# Designing a minibinder against a DUF3859 domain

How does a small protein grip a surface where acidic side chains sit among aromatic rings and exposed backbone? Burying the rings can pay, but any polar group buried with them needs a partner to replace the water it loses. A DUF3859 domain-containing protein from Rhodobacterales poses this problem to a 63-residue minibinder.

Target sequence: MRRIAGLAILALPVALAAQETVPEAGDYISPALGHFEAGVFCAPPTEGAEPAPDTVAGMTHVVTEAPDFVSHGRSVPAVPGVGFGATTGFKGPFGRDGIEMRVTHPPFPGLGATRQSFETWIGPAADPGITFYQFDHDYELVTGDWVMEAWDGDSLVYRLVFTVVPPELLPDLAGICGYEDLLGMAGPGAMAG

Starting binder: MTLEEIIDELAPRIRDEEAKRRMIEALEASGGDVDPAAAFRIFQAARYQAKYGDDYPFGYRRI

Structure prediction before any mutation:
Amino acid sequence: MRRIAGLAILALPVALAAQETVPEAGDYISPALGHFEAGVFCAPPTEGAEPAPDTVAGMTHVVTEAPDFVSHGRSVPAVPGVGFGATTGFKGPFGRDGIEMRVTHPPFPGLGATRQSFETWIGPAADPGITFYQFDHDYELVTGDWVMEAWDGDSLVYRLVFTVVPPELLPDLAGICGYEDLLGMAGPGAMAG
Amino acid sequence: MTLEEIIDELAPRIRDEEAKRRMIEALEASGGDVDPAAAFRIFQAARYQAKYGDDYPFGYRRI
């Protein structure tokens, strides 16, 4: 049993949905960031893929537009076509390259994988970019805590803790992205940045 | 920022000399003062082309 209470904010009611309104608990946001926004969104159209040998799918998606967040909370319905992550930008005129994204998650069934990583970059706050995880395959629909971290060398840029839950616990959010499972539009295990 | 200041910041981050030259040419072709955010995108394009070549399916806006 994962320590969900350790990721939840104080004053916990019994419902996971109540945790969507207290975004600071469990999160870390570096003061070097001039823009930070995180939450849940519908998977954007992909423009292509990048090699990512330290992911289960071996690739991440290339996208040209940041999707609009449909929730700023940290509760994610386990449905194909749902994504979660952050738009971020560094203070100053430039961003930084060589950012390591690390994603820790519950074991994928049959595969046992609990960690994935890929390299990306983060733009300046005047031109923020998104980095996210997107559910493409049934094996990714594991409930529990998903931790996303961005590292600039040994310096933590941000840490986000999302709680993936069965869709029936979040029926409005689970249905908002619609029919992405009919399209087959994304590669497996997609992460973008 | 001036074009010269942008090049002084970004060019040392690219080790491949041909990629560096292409980045500098793209920045110079933008004319006048270059928006630093746009310059950073040009820098990223040059880095990825050097890493993966011209067949790489790189989008100009990476999110």

Every structure and outcome here comes from computer prediction, with nothing measured in a lab. Each trial mutates the running best and is compared with it. Residues are the binder's unless marked as the target's.

## Trial 1

Q: What do Ile6Leu, Arg61Val and Ile63Thr do?

A: Predicted affinity is lower. Leu6, in the first helix, still meets target Phe94, and Val61, in the terminal strand, still meets target Thr64. Smaller, more polar Thr63 lets go of target Val63 and Ile130, a plausible source of the loss.

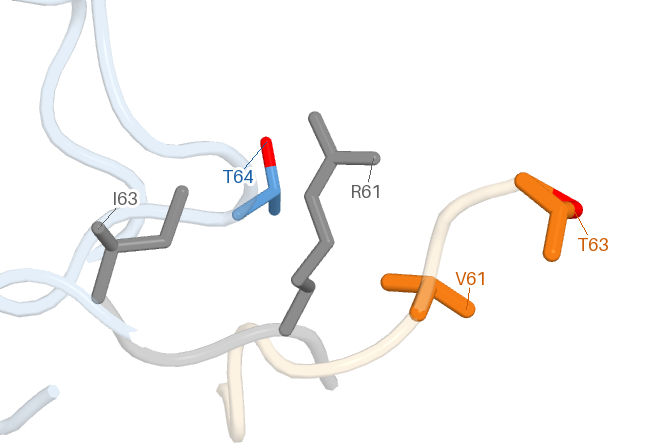
Ile63Thr and Arg61Val near target Thr64, with the old binder laid onto the new pose, old side chains gray, new ones orange and target residues blue. Throughout, dashed lines are the polar contacts of just the one model drawn; some don't hold up in repeat predictions, and the text doesn't count them.

## Trial 2

Q: How do Arg41Thr, Tyr56His and Arg61Glu fare?

A: Computed binding goes down sharply. The model cannot place this variant reliably, so its contacts are unknown. The mutations remove Arg41's salt bridge to target Asp127, replace a hydrogen-bond partner of target Glu50, and add negative charge that may suit this acidic surface poorly.

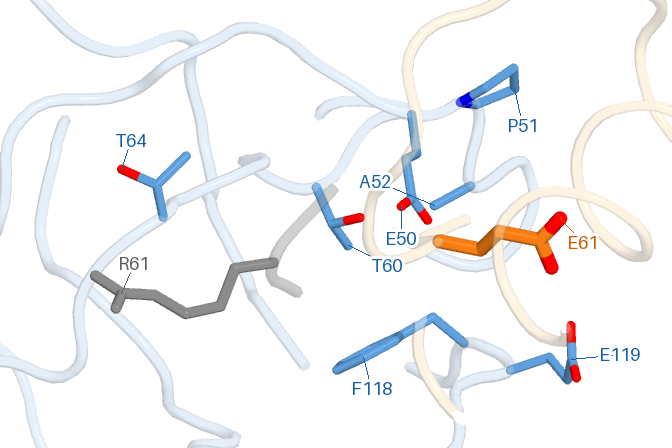
Arg61Glu laid onto the earlier pose, near target Glu50, Thr64 and Glu119.

## Trial 3

Q: What follows from Gln44Met and Pro57Val?

A: The modelled interface improves greatly, and this becomes the running best. Met44, in the third helix, keeps target Trp121 and also reaches target Asp97; its flexible, nonpolar chain suits an aromatic neighbor. Val57, in the following loop, only grazes the target, but removing proline may free the backbone. Gly59 gains a backbone hydrogen bond to target Trp121, and Arg61 bonds to target Thr60. Either mutation could be responsible.

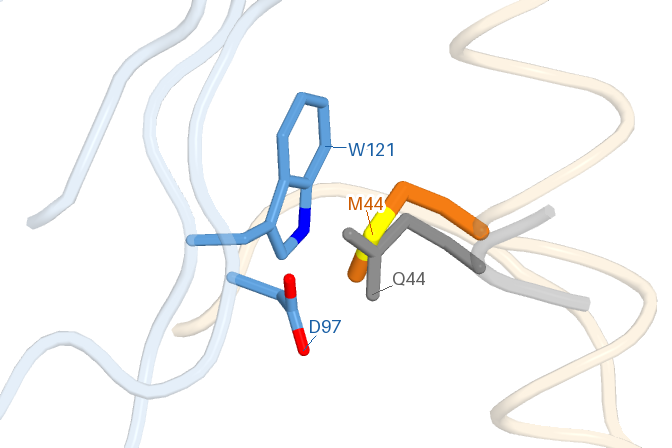
Gln44Met beside target Asp97 and Trp121.

## Trial 4

Q: What about Gly59Met, Arg61Ile and Arg62Thr?

A: They are predicted to destabilize the complex. Met59 adds contact with target Val62 and Thr64, while Ile61 trades its hydrogen bond with target Thr60 for nonpolar contact. Thr62 keeps its backbone pairing with target His61 but loses the salt bridge to target Asp136. The polar losses may outweigh the added packing.

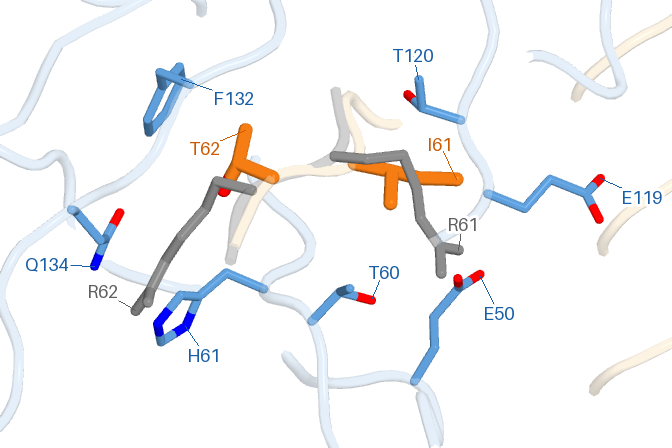
Arg61Ile and Arg62Thr among target Thr60, His61, Thr120 and Phe132.

## Trial 5

Q: How does the complex respond to Arg13Gln and Phe43His?

A: Predicted affinity is much lower. Arg13, in the first helix, hydrogen-bonds to the backbone of target Gly95, and Phe43, in the third, rests against target Asp97. Neither replacement holds a lasting contact, and glutamine may simply be too short.

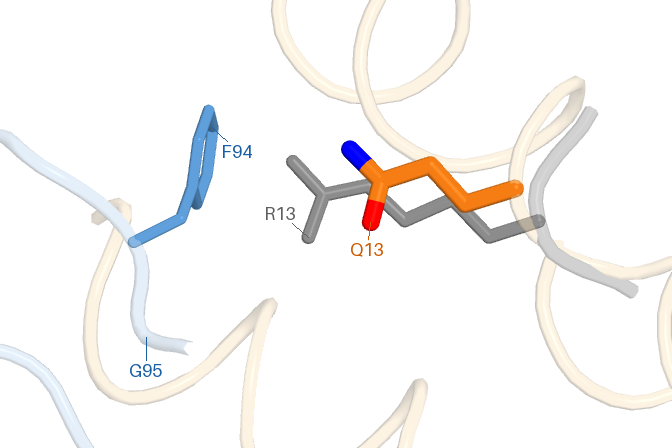
Arg13Gln near target Phe94 and Gly95.

## Trial 6

Q: What happens with Pro36Lys, Phe40Leu and Arg47Gly?

A: The combination is predicted to be severely damaging, and no dependable binding geometry emerges. In the running best, Pro36 lies against target Pro93 and Phe94, Phe40 nestles between target Phe94 and Trp121, and Arg47 pairs with target Asp97. All these supports change at once, and glycine may also loosen the helix.

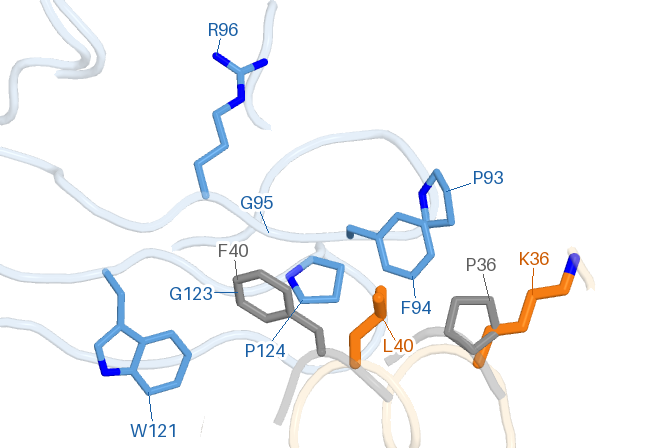
Phe40Leu and Pro36Lys laid onto the earlier pose, by target Pro93, Phe94 and Trp121.

## Trial 7

Q: And Phe40Ile, Phe43Leu and Arg47Met?

A: The modelled interface deteriorates badly, leaving the binder's placement uncertain. Aliphatic side chains lack the broad faces of the phenylalanines, and methionine offers target Asp97 no charged partner. Being hydrophobic may not be enough on this helix face.

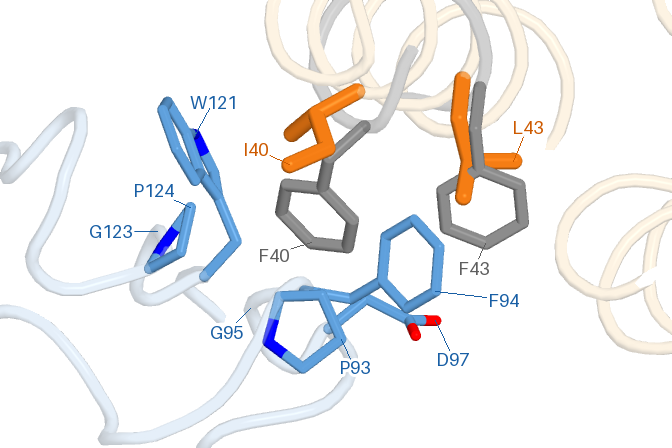
Phe40Ile and Phe43Leu laid onto the earlier pose, near target Phe94, Asp97 and Trp121.

## Trial 8

Q: What is the effect of Glu9Trp and Val57Phe?

A: Computed binding falls steeply. Trp9 touches target Phe94 as Glu9 does, and Phe57 reaches target Glu47 and Thr64. Elsewhere, Arg13, Phe43 and Gly59 lose their holds on target Gly95, Asp97 and Trp121, respectively. The added bulk may nudge the binder out of position.

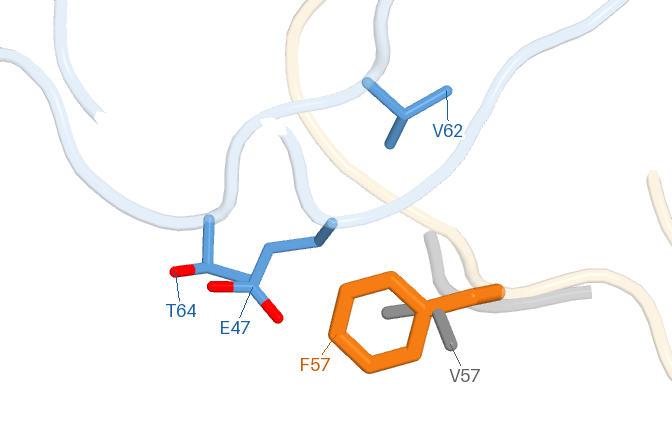
Val57Phe beside target Glu47, Val62 and Thr64.

## Trial 9

Q: Where do Arg13Ala and Tyr60Arg lead?

A: Predicted affinity drops a long way. Ala13 cannot reach target Gly95. In the strand, Arg60 gains a salt bridge to target Asp127 but gives up the tyrosine's contacts with target Trp121 and the stretch from Thr64 to Ala66. The new ion pair apparently cannot offset these losses.

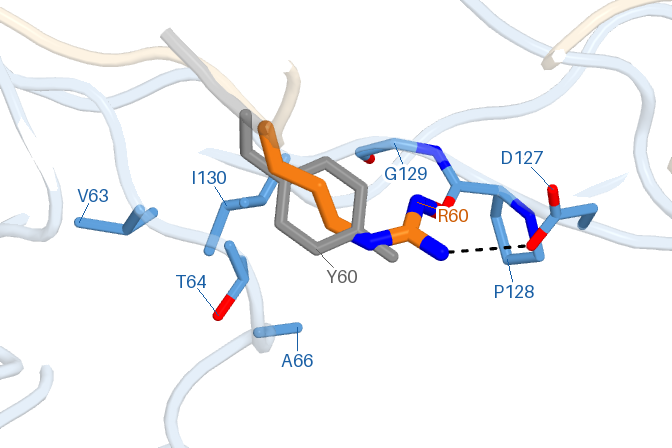
Tyr60Arg among target Val63, Ala66, Asp127 and Ile130.

## Trial 10

Q: What do Phe43Pro, Arg62Val and Ile63Lys bring?

A: They are predicted to destabilize the complex greatly. Pro43 loses target Asp97 and probably distorts the helix, while Val62 loses the salt bridge to target Asp136. Lys63 pairs with target Asp136 and Glu140, but abandons target Thr55, Gln116 and the backbone bond to Gln134.

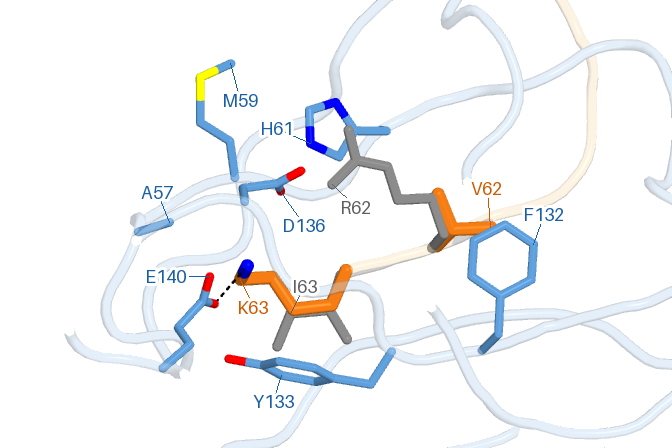
Ile63Lys and Arg62Val near target His61, Tyr133, Asp136 and Glu140.

## Trial 11

Q: How do Lys51Arg and Ile63His compare?

A: Computed binding goes down. Arg51 preserves the salt bridge to target Glu119, and His63 adds hydrogen bonds to target Thr55, Gln116 and Tyr133, although Arg61 loses its bond to target Thr60. The contacts alone do not explain the decline; burying a polar ring may cost more than its bonds repay.

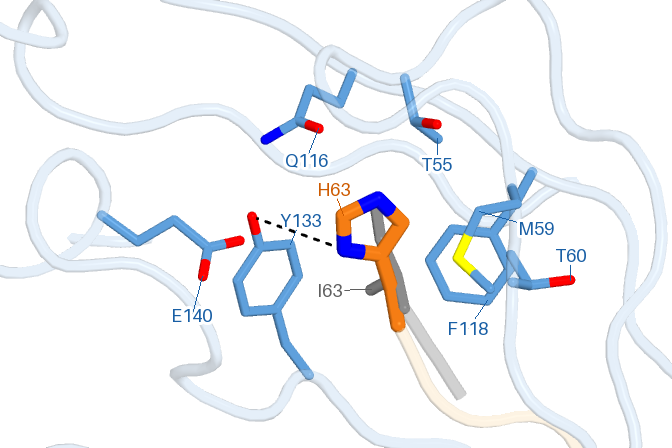
Ile63His among target Thr55, Gln116, Phe118 and Tyr133.

## Trial 12

Q: What comes of Arg47Gln and Arg61Gln?

A: Predicted affinity is higher, making this the running best. Gln47 replaces the salt bridge to target Asp97 with a hydrogen bond. Gln61 loses the bond to target Thr60 but bonds to target Glu50, Thr120 and the backbone of Glu119. An amide both donates and accepts hydrogen bonds, which may suit this spot, though neither mutation is tested alone.

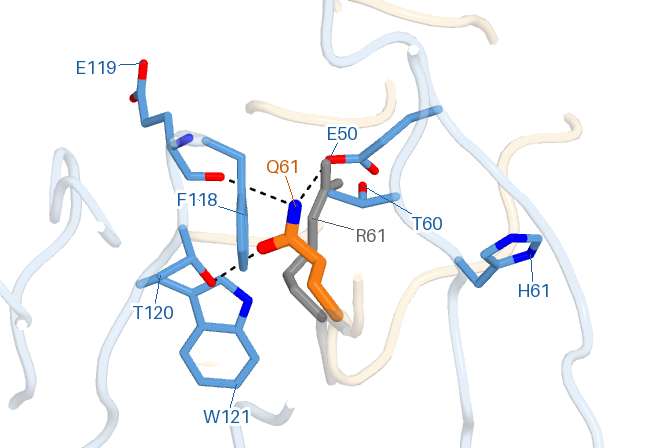
Arg61Gln near target Glu50, Glu119 and Thr120.

## Trial 13

Q: What do Arg13Ser and Phe58Ile change?

A: The modelled interface deteriorates sharply. Ile58, in the loop, still touches target Trp121, but Ser13 loses the bond to target Gly95. Glutamine, alanine and serine at position 13 all lose this bond and accompany large declines, suggesting that arginine's reach matters, though each comes with another mutation.

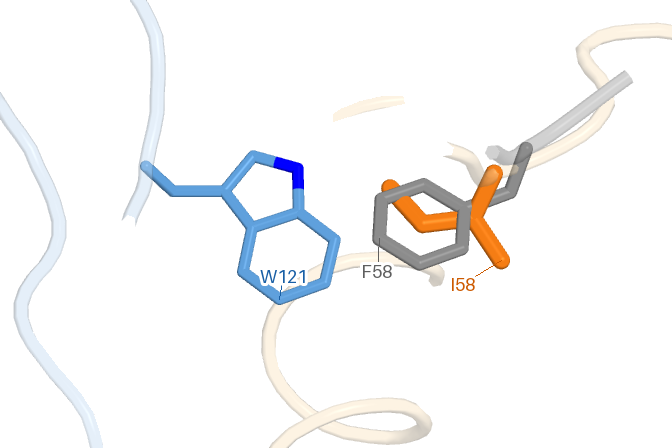
Phe58Ile against target Trp121.

## Trial 14

Q: How about Tyr60Glu and Ile63Leu?

A: The pair is predicted to be damaging. Leu63 keeps the isoleucine's contacts. Glu60 retains its backbone pairing with target Val63 and bonds to the backbone of target Ile130, but no longer covers target Thr64 to Ala66. As with Arg60, losing the ring is a likely cost.

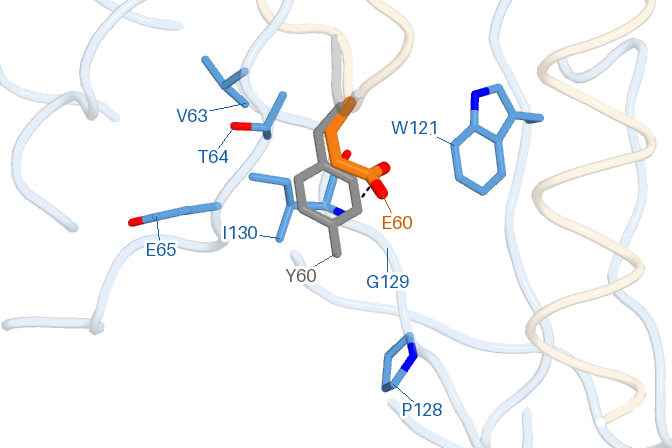
Tyr60Glu near target Val63, Trp121 and Ile130.

## Trial 15

Q: What results from Tyr48Lys, Gln49Arg and Ile63Leu?

A: Computed binding goes up, and the variant becomes the running best. Lys48, in the third helix, leaves target Trp121 but forms a salt bridge to target Glu50, which also gains a hydrogen bond from Tyr52. Arg49 has no persistent partner, and Leu63 again preserves the existing contacts. Better pairing around target Glu50 is a plausible explanation.

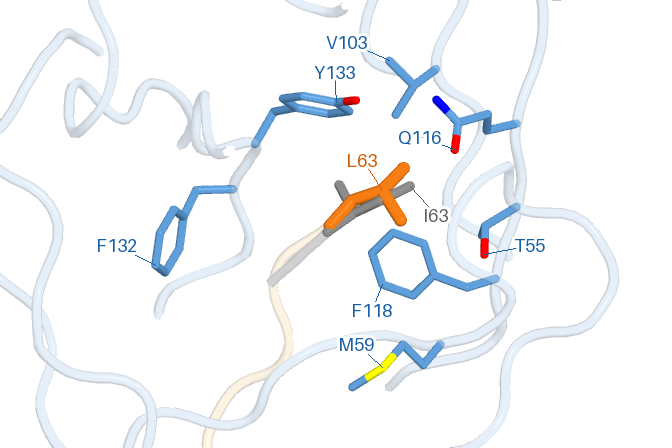
Ile63Leu among target Thr55, Gln116, Phe118 and Tyr133.

## Trial 16

Q: What do Pro36Leu, Arg41Trp and Met44Tyr do?

A: Predicted affinity is far lower, and the model finds no convincing arrangement. Tryptophan cannot replace Arg41's salt bridge to target Asp127, and the larger residues at 36 and 44 may crowd target Phe94 and Trp121.

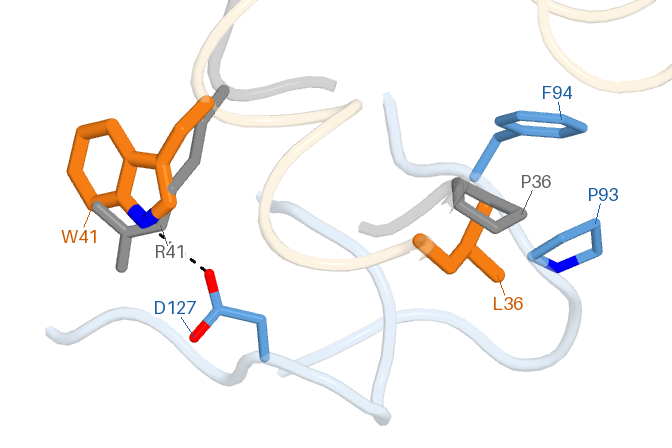
Arg41Trp and Pro36Leu laid onto the earlier pose, near target Pro93, Phe94 and Asp127.

## What the target wants

The best design comes from trial 15 and carries Gln44Met, Arg47Gln, Tyr48Lys, Gln49Arg, Pro57Val, Arg61Gln and Ile63Leu. Its interface is modelled with confidence, and its predicted affinity is far above the starting binder's.

Final binder: MTLEEIIDELAPRIRDEEAKRRMIEALEASGGDVDPAAAFRIFMAAQKRAKYGDDYVFGYQRL

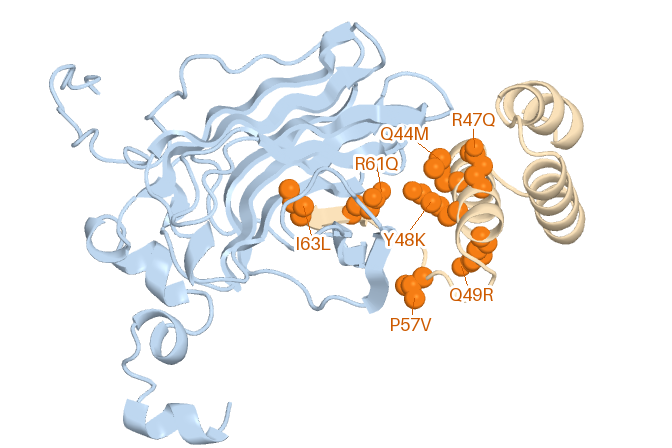
The final complex, with the target pale blue, the binder pale orange and side chains that differ from the start as orange spheres.

Mutations always come in groups here, so preferences at single positions are inferences. On the helices, the predictions favor Pro36, Phe40, Phe43 and Met44 covering the target's surface from Pro93 to Asp97 and its Trp121. Polar partners surround that patch: Arg13 for target Gly95, Arg41 for target Asp127, Gln47 for target Asp97 and Lys48 for target Glu50.

Along the strand, they favor backbone pairing supported by aromatic Tyr60, hydrogen-bonding Gln61, Arg62 for target Asp136, and leucine or isoleucine at 63 against target Phe118 and Tyr133.

They disfavor shortening Arg13, replacing the rings at 40, 43 or 60, removing the charge at 41 or 62, and putting a polar residue at 63. Extra bulk or a new salt bridge is no guarantee of a predicted gain when existing contacts are lost along the way.